Scientist: Which surface of the target does the binder cover?

Colleague: A mostly helical patch on a transcriptional regulator from Hyphomicrobiales, mixing positive charges with polar and hydrophobic side chains.

Scientist: The target sequence is MSERDKAFDALKRARLAAGGASAIARHLGLTPQAVLQWRSVPPERVLDVERLTGVSRYDLRPDVFGQRPEVA

The starting minibinder is MSEIDELYDELADILGEGANPEAVTRAVRRALRSDNKDLKAELKKIVVFYYRTSEDRAAAEVLWRAYKREYKKAKAAQ

Computed backbone of the complex, before any changes:
């Protein structure tokens, strides 16, 4: 599974958790049209989306944050 | 979740997953034939915005063409 597919699947989970694309837009001060066209969460929005939805930054943008560290 | 919120999420999924023409057509037809006037108005905003701004030109064309075709069909059915 490509990182792009993983990031899109995480975006879908984030929309579900928040109550929809419009809900994300409202919380972040964006238009719902802008959120609708996301293919992945933009880098500058990832931490806010993680806080809002509980979907991990490592799933939302693995290309930015890399692989989730294992806890020792 | 409102009907408008459902439209946004449905189209976000369809358009992000390769814009299957049959799926786009079904979503557009449903919105255009809904009793909810706000759904029709919001669909038009989505179609115009996506056409003007999306970098995925193939998906934008699929959505635009489905909108125009289904608009004519919905008008003729009334």
């Amino acid at each position: 599974m490509s990182e792009r597919d993983k990031a899109f699947d995480a975006l879908k989970r984030a929309r579900l958790a928040a109550g929809g694309a419009s809900a994300i837009a409202r919380h972040l001060g964006l238009t719902p049209q802008a959120v609708l066209q996301w293919r992945s969460v933009p880098p500058e929005r990832v931490l806010d989306v993680e806080r809002l939805t509980g979907v991990s930054r490592y799933d939302l943008r693995p290309d930015v944050f890399g692989q989730r560290p294992e806890v020792a | 979740m409102s009907e408008i919120d459902e439209l946004y999420d449905e189209l976000a999924d369809i358009l992000g997953e390769g814009a299957n023409p049959e799926a786009v057509t079904r979503a557009v037809r449903r919105a255009l034939r809904s009793d909810n006037k706000d759904l029709k108005a919001e669909l038009k905003k989505i179609v115009v915005f996506y056409y003007r701004t999306s970098e995925d030109r193939a998906a934008a064309e699929v959505l635009w063409r489905a909108y125009k075709r289904e608009y004519k069909k919905a008008k003729a059915a009334q």

How do they meet?

Colleague: Binder helix 1 runs past the target's Phe8, Lys12, Arg15 and Ser22. Helix 3 shares the target's Gln33 and Leu36 with it and covers Gln37, while the following loop reaches Arg39. All structures and outcomes here come from computer prediction, with no assay behind them. Each mutant is compared with the reference, the best design so far.

Scientist: What does F49W in binder helix 3 do?

Colleague: It ranks worse. Phe49 lies against the target's Gln33, Ala34 and Gln37, whereas tryptophan keeps only Gln33. The larger ring probably fits less well.

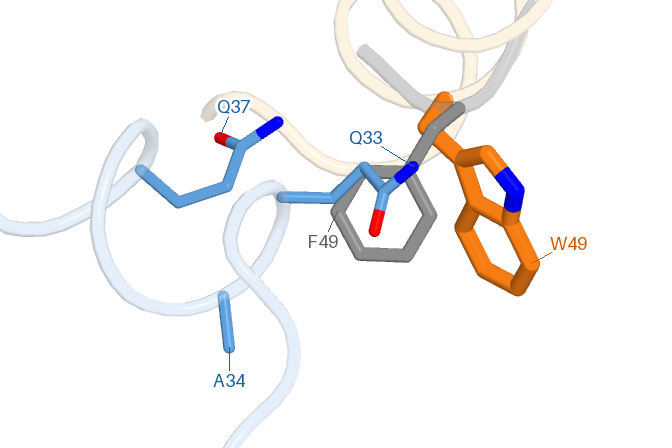
F49W beside target Gln33, Ala34 and Gln37, with the old side chain gray, the new one orange and target residues blue. Throughout, dashed lines are the polar contacts of just the one model drawn; the text goes by what most predictions agree on, which may be fewer bonds.

Scientist: And E17K in helix 1?

Colleague: It is predicted to weaken binding greatly. Lysine still rests on the target's Phe8, but replaces a salt bridge to target Lys12 with likely repulsion. Binder Asp13 also loses its bridge to target Arg15.

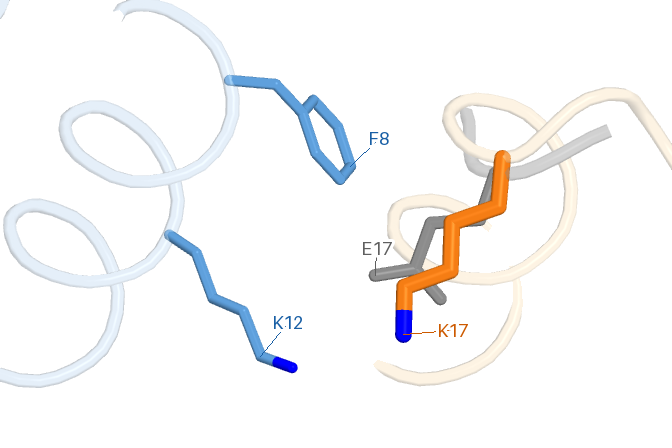
E17K beside target Phe8 and Lys12.

Scientist: What about E17D?

Colleague: That ranks worse. Aspartate keeps the charge, yet loses the bridge to target Lys12 and only grazes Phe8, so glutamate's reach seems to matter.

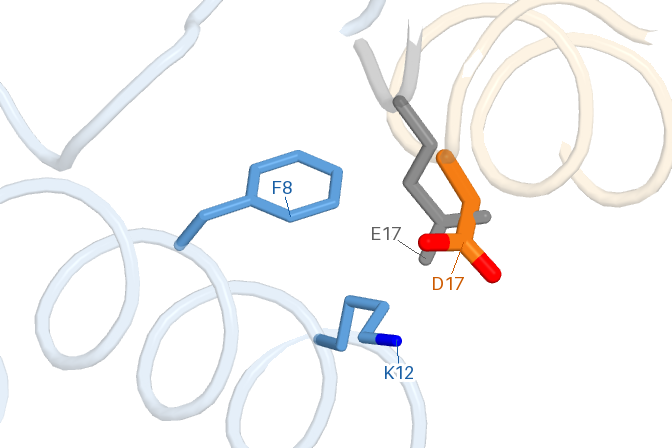
E17D beside target Phe8 and Lys12.

Scientist: How does F49L with Y50F fare?

Colleague: The pair is predicted to be harmful. Binder Leu49 retains only the target's Gln33, while Phe50 covers target Leu36 and Gln37 as tyrosine does. That hints at position 49, but neither mutation is isolated.

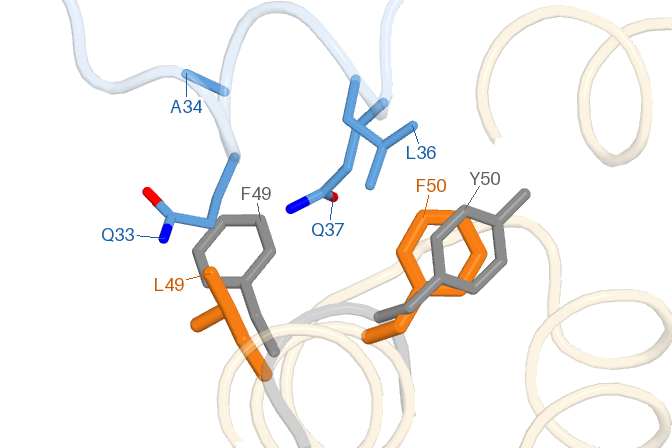
F49L and Y50F beside target Gln33, Ala34, Leu36 and Gln37.

Scientist: And A41K with E55P?

Colleague: This mutant ranks better and becomes the reference. Binder position 41, in helix 3, has no lasting target contact either way, and Pro55 merely brushes the target's Gln37. Proline might stiffen its loop, but the contacts don't explain the gain, and neither mutation can be credited alone.

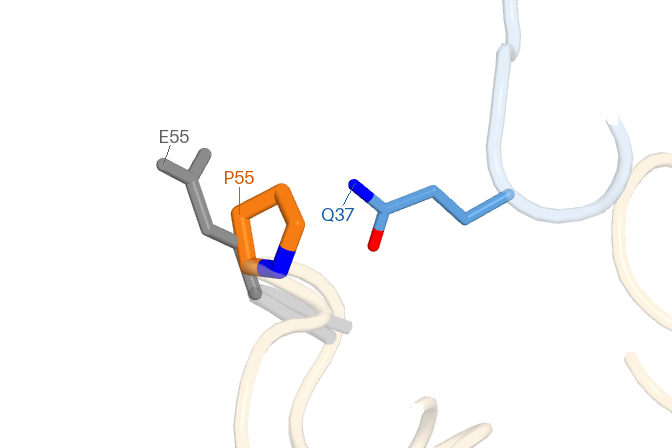
E55P beside target Gln37.

Scientist: What happens with F49S?

Colleague: It is predicted to strengthen binding, and is carried forward. Binder Ser49 stays against the target's Gln33 and adds hydrogen bonds to Gln37, including through the backbone. Tryptophan and leucine both let go of Gln37, so engaging that amide may count for more than bulk.

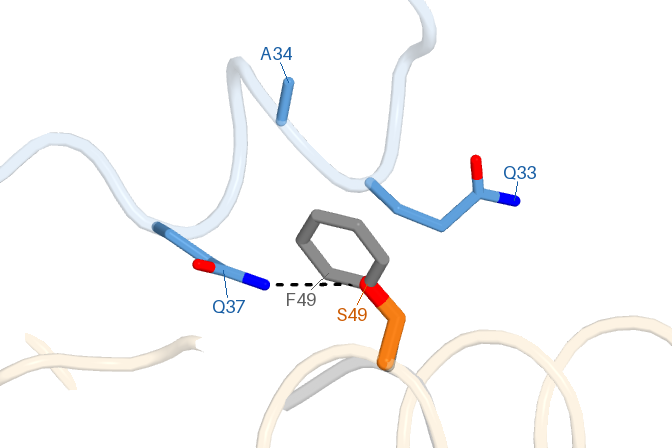
F49S beside target Gln33, Ala34 and Gln37.

Scientist: And G16D in helix 1?

Colleague: It ranks far worse. Binder Gly16 skims the target's Phe8 and Arg39, and with aspartate the binder has no reliable placement. There may be little room for a side chain.

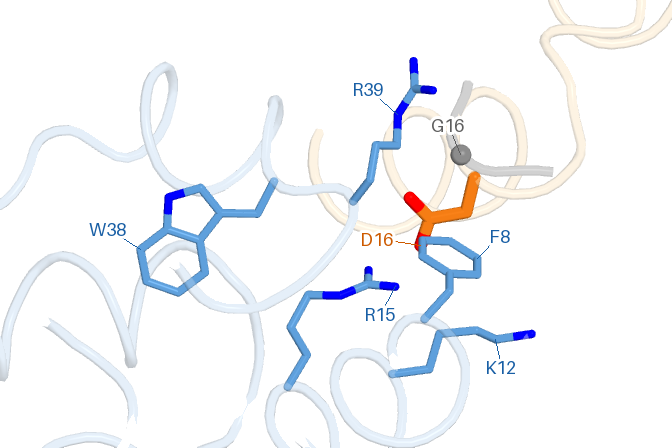
G16D laid onto the reference pose, near target Phe8, Lys12, Arg15, Trp38 and Arg39.

Scientist: What about M1P, at the binder's tip?

Colleague: It is predicted to be harmless, ranking about level, so the reference stays. Methionine's faint touch on the target's Gly19 and Gly20 disappears and seems dispensable.

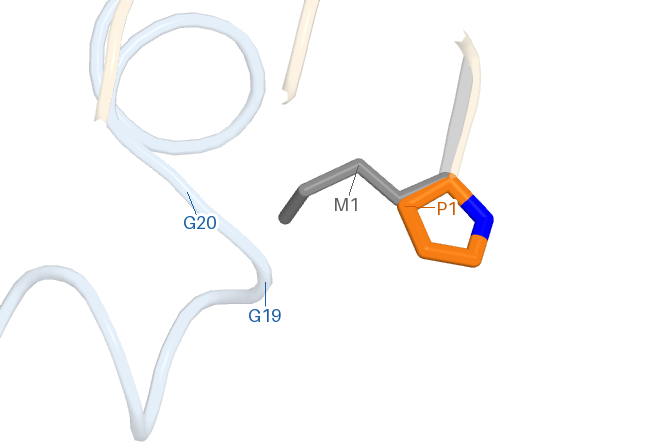
M1P beside target Gly19 and Gly20.

Scientist: How about L11P with K45G?

Colleague: Together they rank much worse. Binder Leu11 and Lys45 only graze the target's Leu36 and Gln33, respectively, yet the mutant's pose is uncertain. Proline and glycine both tend to destabilize helices, so the fold may suffer.

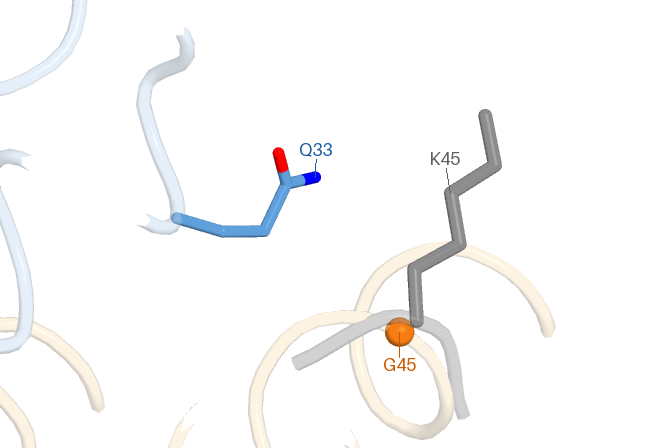
K45G laid onto the reference pose, near target Gln33.

Scientist: And D13Q in helix 1?

Colleague: That is predicted to be very harmful. Binder Asp13 forms a salt bridge with the target's Arg15, which neutral glutamine cannot do, and no dependable pose emerges.

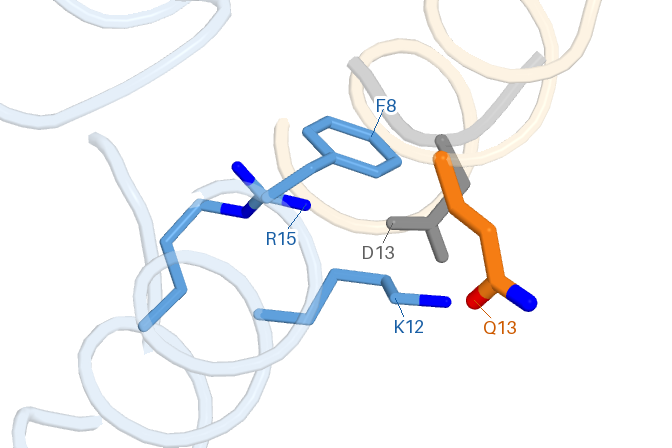
D13Q near target Phe8, Lys12 and Arg15.

Scientist: What does D9K do, one turn away?

Colleague: It ranks far worse. Binder Asp9 pairs with the target's Arg15, sits against Gly20 and hydrogen-bonds to the backbone of Ala21. Lysine leaves the docking unresolved, plausibly because it brings positive charge to a site suited to a carboxylate.

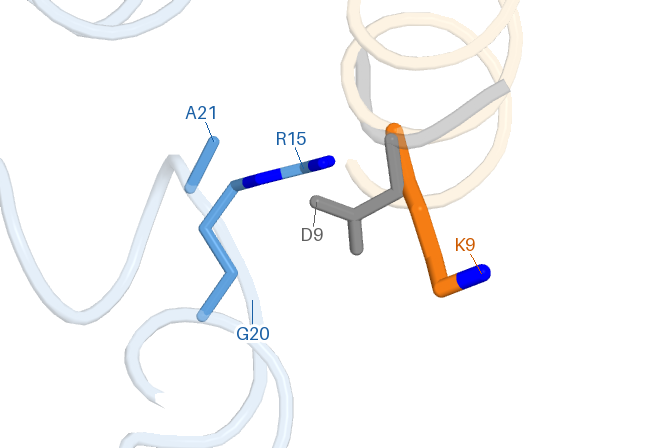
D9K laid onto the reference pose, near target Arg15, Gly20 and Ala21.

Scientist: And Y8S with S49Y?

Colleague: Predicted binding weakens sharply. Binder Tyr8 covers the target's Pro32, Gln33 and Leu36 and hydrogen-bonds to Gln33. The mutant removes that ring and the serine that bonds to target Gln37, and has no trustworthy pose. Either loss could be responsible.

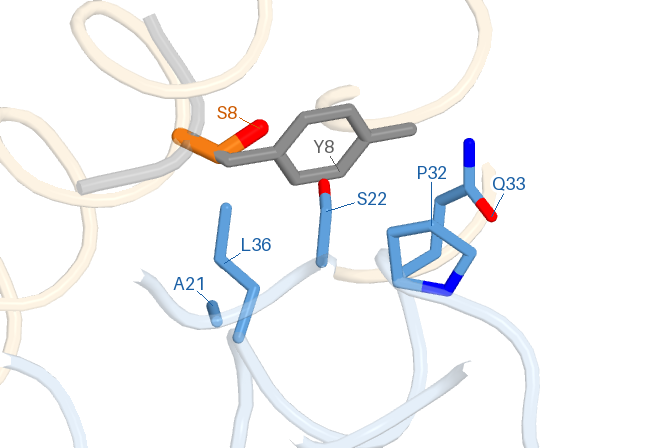
Y8S near target Ala21, Ser22, Pro32, Gln33 and Leu36.

Scientist: What about L11R with K45N?

Colleague: They rank far worse. The original residues touch the target only lightly, so contacts hardly explain why the pose becomes unreliable. Replacing hydrophobic Leu11 with a charge may disturb the binder's own packing, though K45N could contribute.

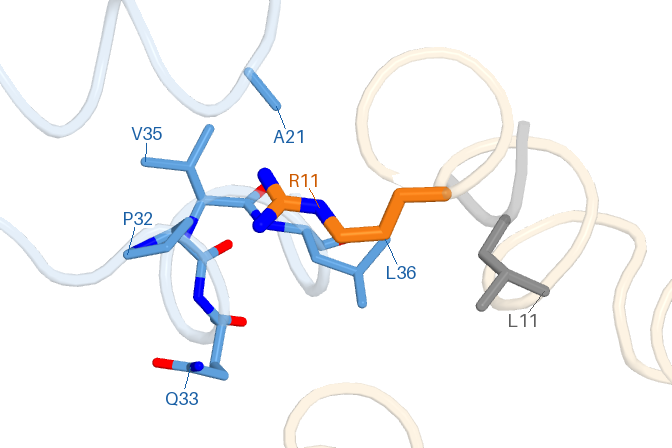
L11R laid onto the reference pose, near target Ala21, Pro32, Gln33, Val35 and Leu36.

Scientist: And Y8F?

Colleague: It is predicted to weaken binding severely. The ring keeps the target's Pro32 and Leu36 and picks up Ala21, but loses Gln33, hydrogen bond included. Binder Asp9 also loses its salt bridge to target Arg15, and binder Ile46 slips off Leu36. The hydroxyl appears to help position the wider interface.

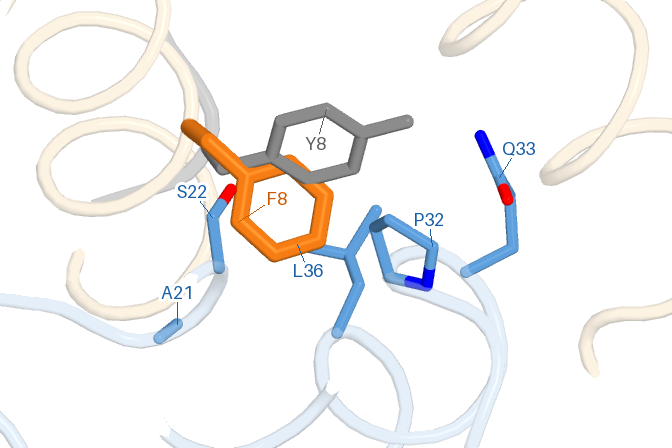
Y8F beside target Ala21, Ser22, Pro32, Gln33 and Leu36.

Scientist: How does D56Y, in the loop after helix 3, compare?

Colleague: It is predicted to be helpful and becomes the reference. A salt bridge to the target's Arg39 gives way to packing against it, and binder Ala12 gains contact with target Leu36. Aromatic rings often lie well against arginine, which may outweigh an exposed ion pair.

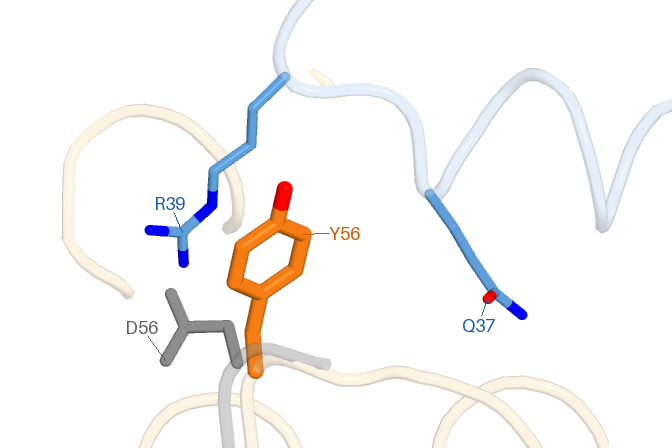
D56Y beside target Gln37 and Arg39.

Scientist: And S54R in the same loop?

Colleague: This one ranks much worse. Serine brushes the target's Gln37, while arginine finds no stable partner. Binder Ser49 loses its backbone hydrogen bond to Gln37, and binder Ala12 shifts from target Leu36 to Arg15, suggesting an indirect disturbance.

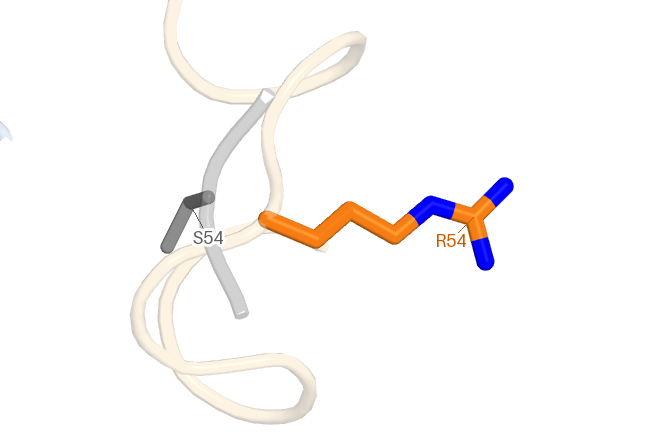
S54R with the old binder laid onto the new pose and no target residue close enough to draw.

Scientist: What about D5F with D13E, both in helix 1?

Colleague: The combination is predicted to be very harmful. Binder Asp5 hydrogen-bonds to the target's Ser22 and Asp13 pairs with target Arg15, but the mutant cannot be placed with confidence. Phenylalanine cannot make the hydrogen bond, and glutamate may be too long. Their effects can't be separated.

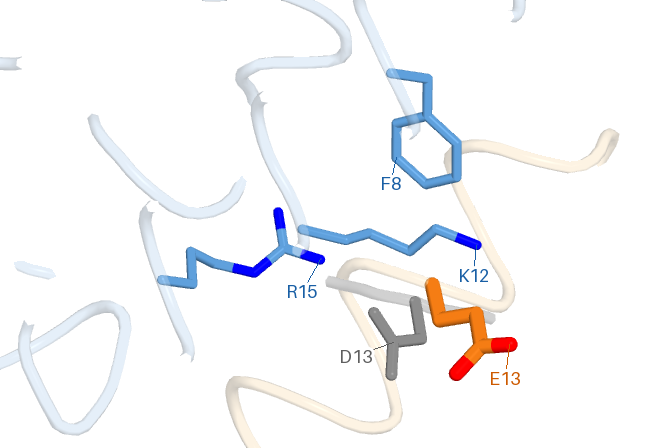
D13E near target Phe8, Lys12 and Arg15.

Scientist: And D5Y with L11W?

Colleague: They rank far worse. Binder Tyr5 trades the hydrogen bond to the target's Ser22 for packing and bonds to Arg26, while Trp11 still only grazes target Leu36. Meanwhile target Gln33 loses its packing with binder Tyr8 and its hydrogen bond with binder Glu42. Either bulky ring might displace the helix.

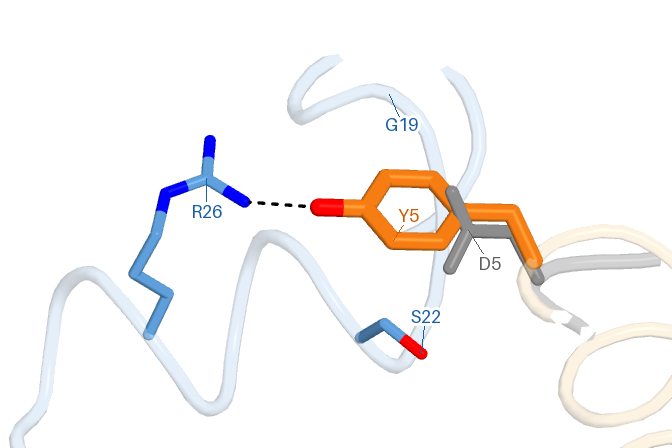
D5Y beside target Gly19, Ser22 and Arg26.

Scientist: What does D13Y do?

Colleague: It is predicted to weaken binding greatly. The salt bridge to the target's Arg15 dwindles to a light touch, and binder Tyr50 leaves target Leu36. As with glutamine, the missing charge is a likely cause.

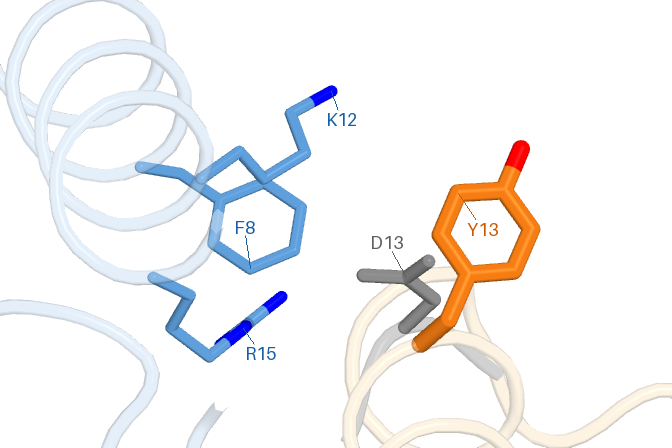
D13Y beside target Phe8, Lys12 and Arg15.

Scientist: Which design comes out best overall?

Colleague: The one carrying A41K, F49S, E55P and D56Y. It ranks far better than the start, with a confidently predicted interface. Its sequence is MSEIDELYDELADILGEGANPEAVTRAVRRALRSDNKDLKKELKKIVVSYYRTSPYRAAAEVLWRAYKREYKKAKAAQ

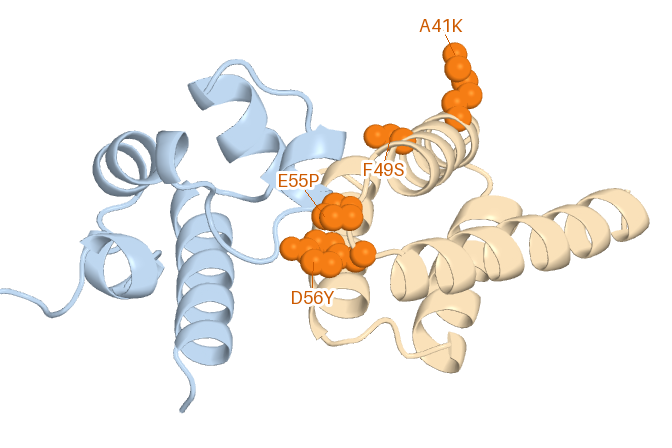
The final complex, with the target pale blue, the binder pale orange and side chains that differ from the start as orange spheres.

Scientist: So what does this target want from a binder?

Colleague: The predictions favor acids along binder helix 1: Asp9 and Asp13 for the target's Arg15, and the longer Glu17 for its Lys12 and Phe8. They favor tyrosine, hydroxyl included, at binder position 8, against target Pro32, Gln33 and Leu36. Small, polar serine at binder position 49 suits target Gln37, and tyrosine at 56 suits target Arg39.

Around these, binder Ala12, Ile46 and Tyr50 cover target Leu36, while binder Asp5, Glu42 and Thr53 hydrogen-bond to target Ser22, Gln33 and Gln37, respectively, though none of these binder positions is tested alone.

The predictions argue against reversing or removing those helix 1 charges, shortening Glu17, enlarging the ring at 49, or placing aspartate at 16 or arginine at 54. Binder Leu11 and Lys45 also look safer left alone, although that evidence comes only from paired mutations.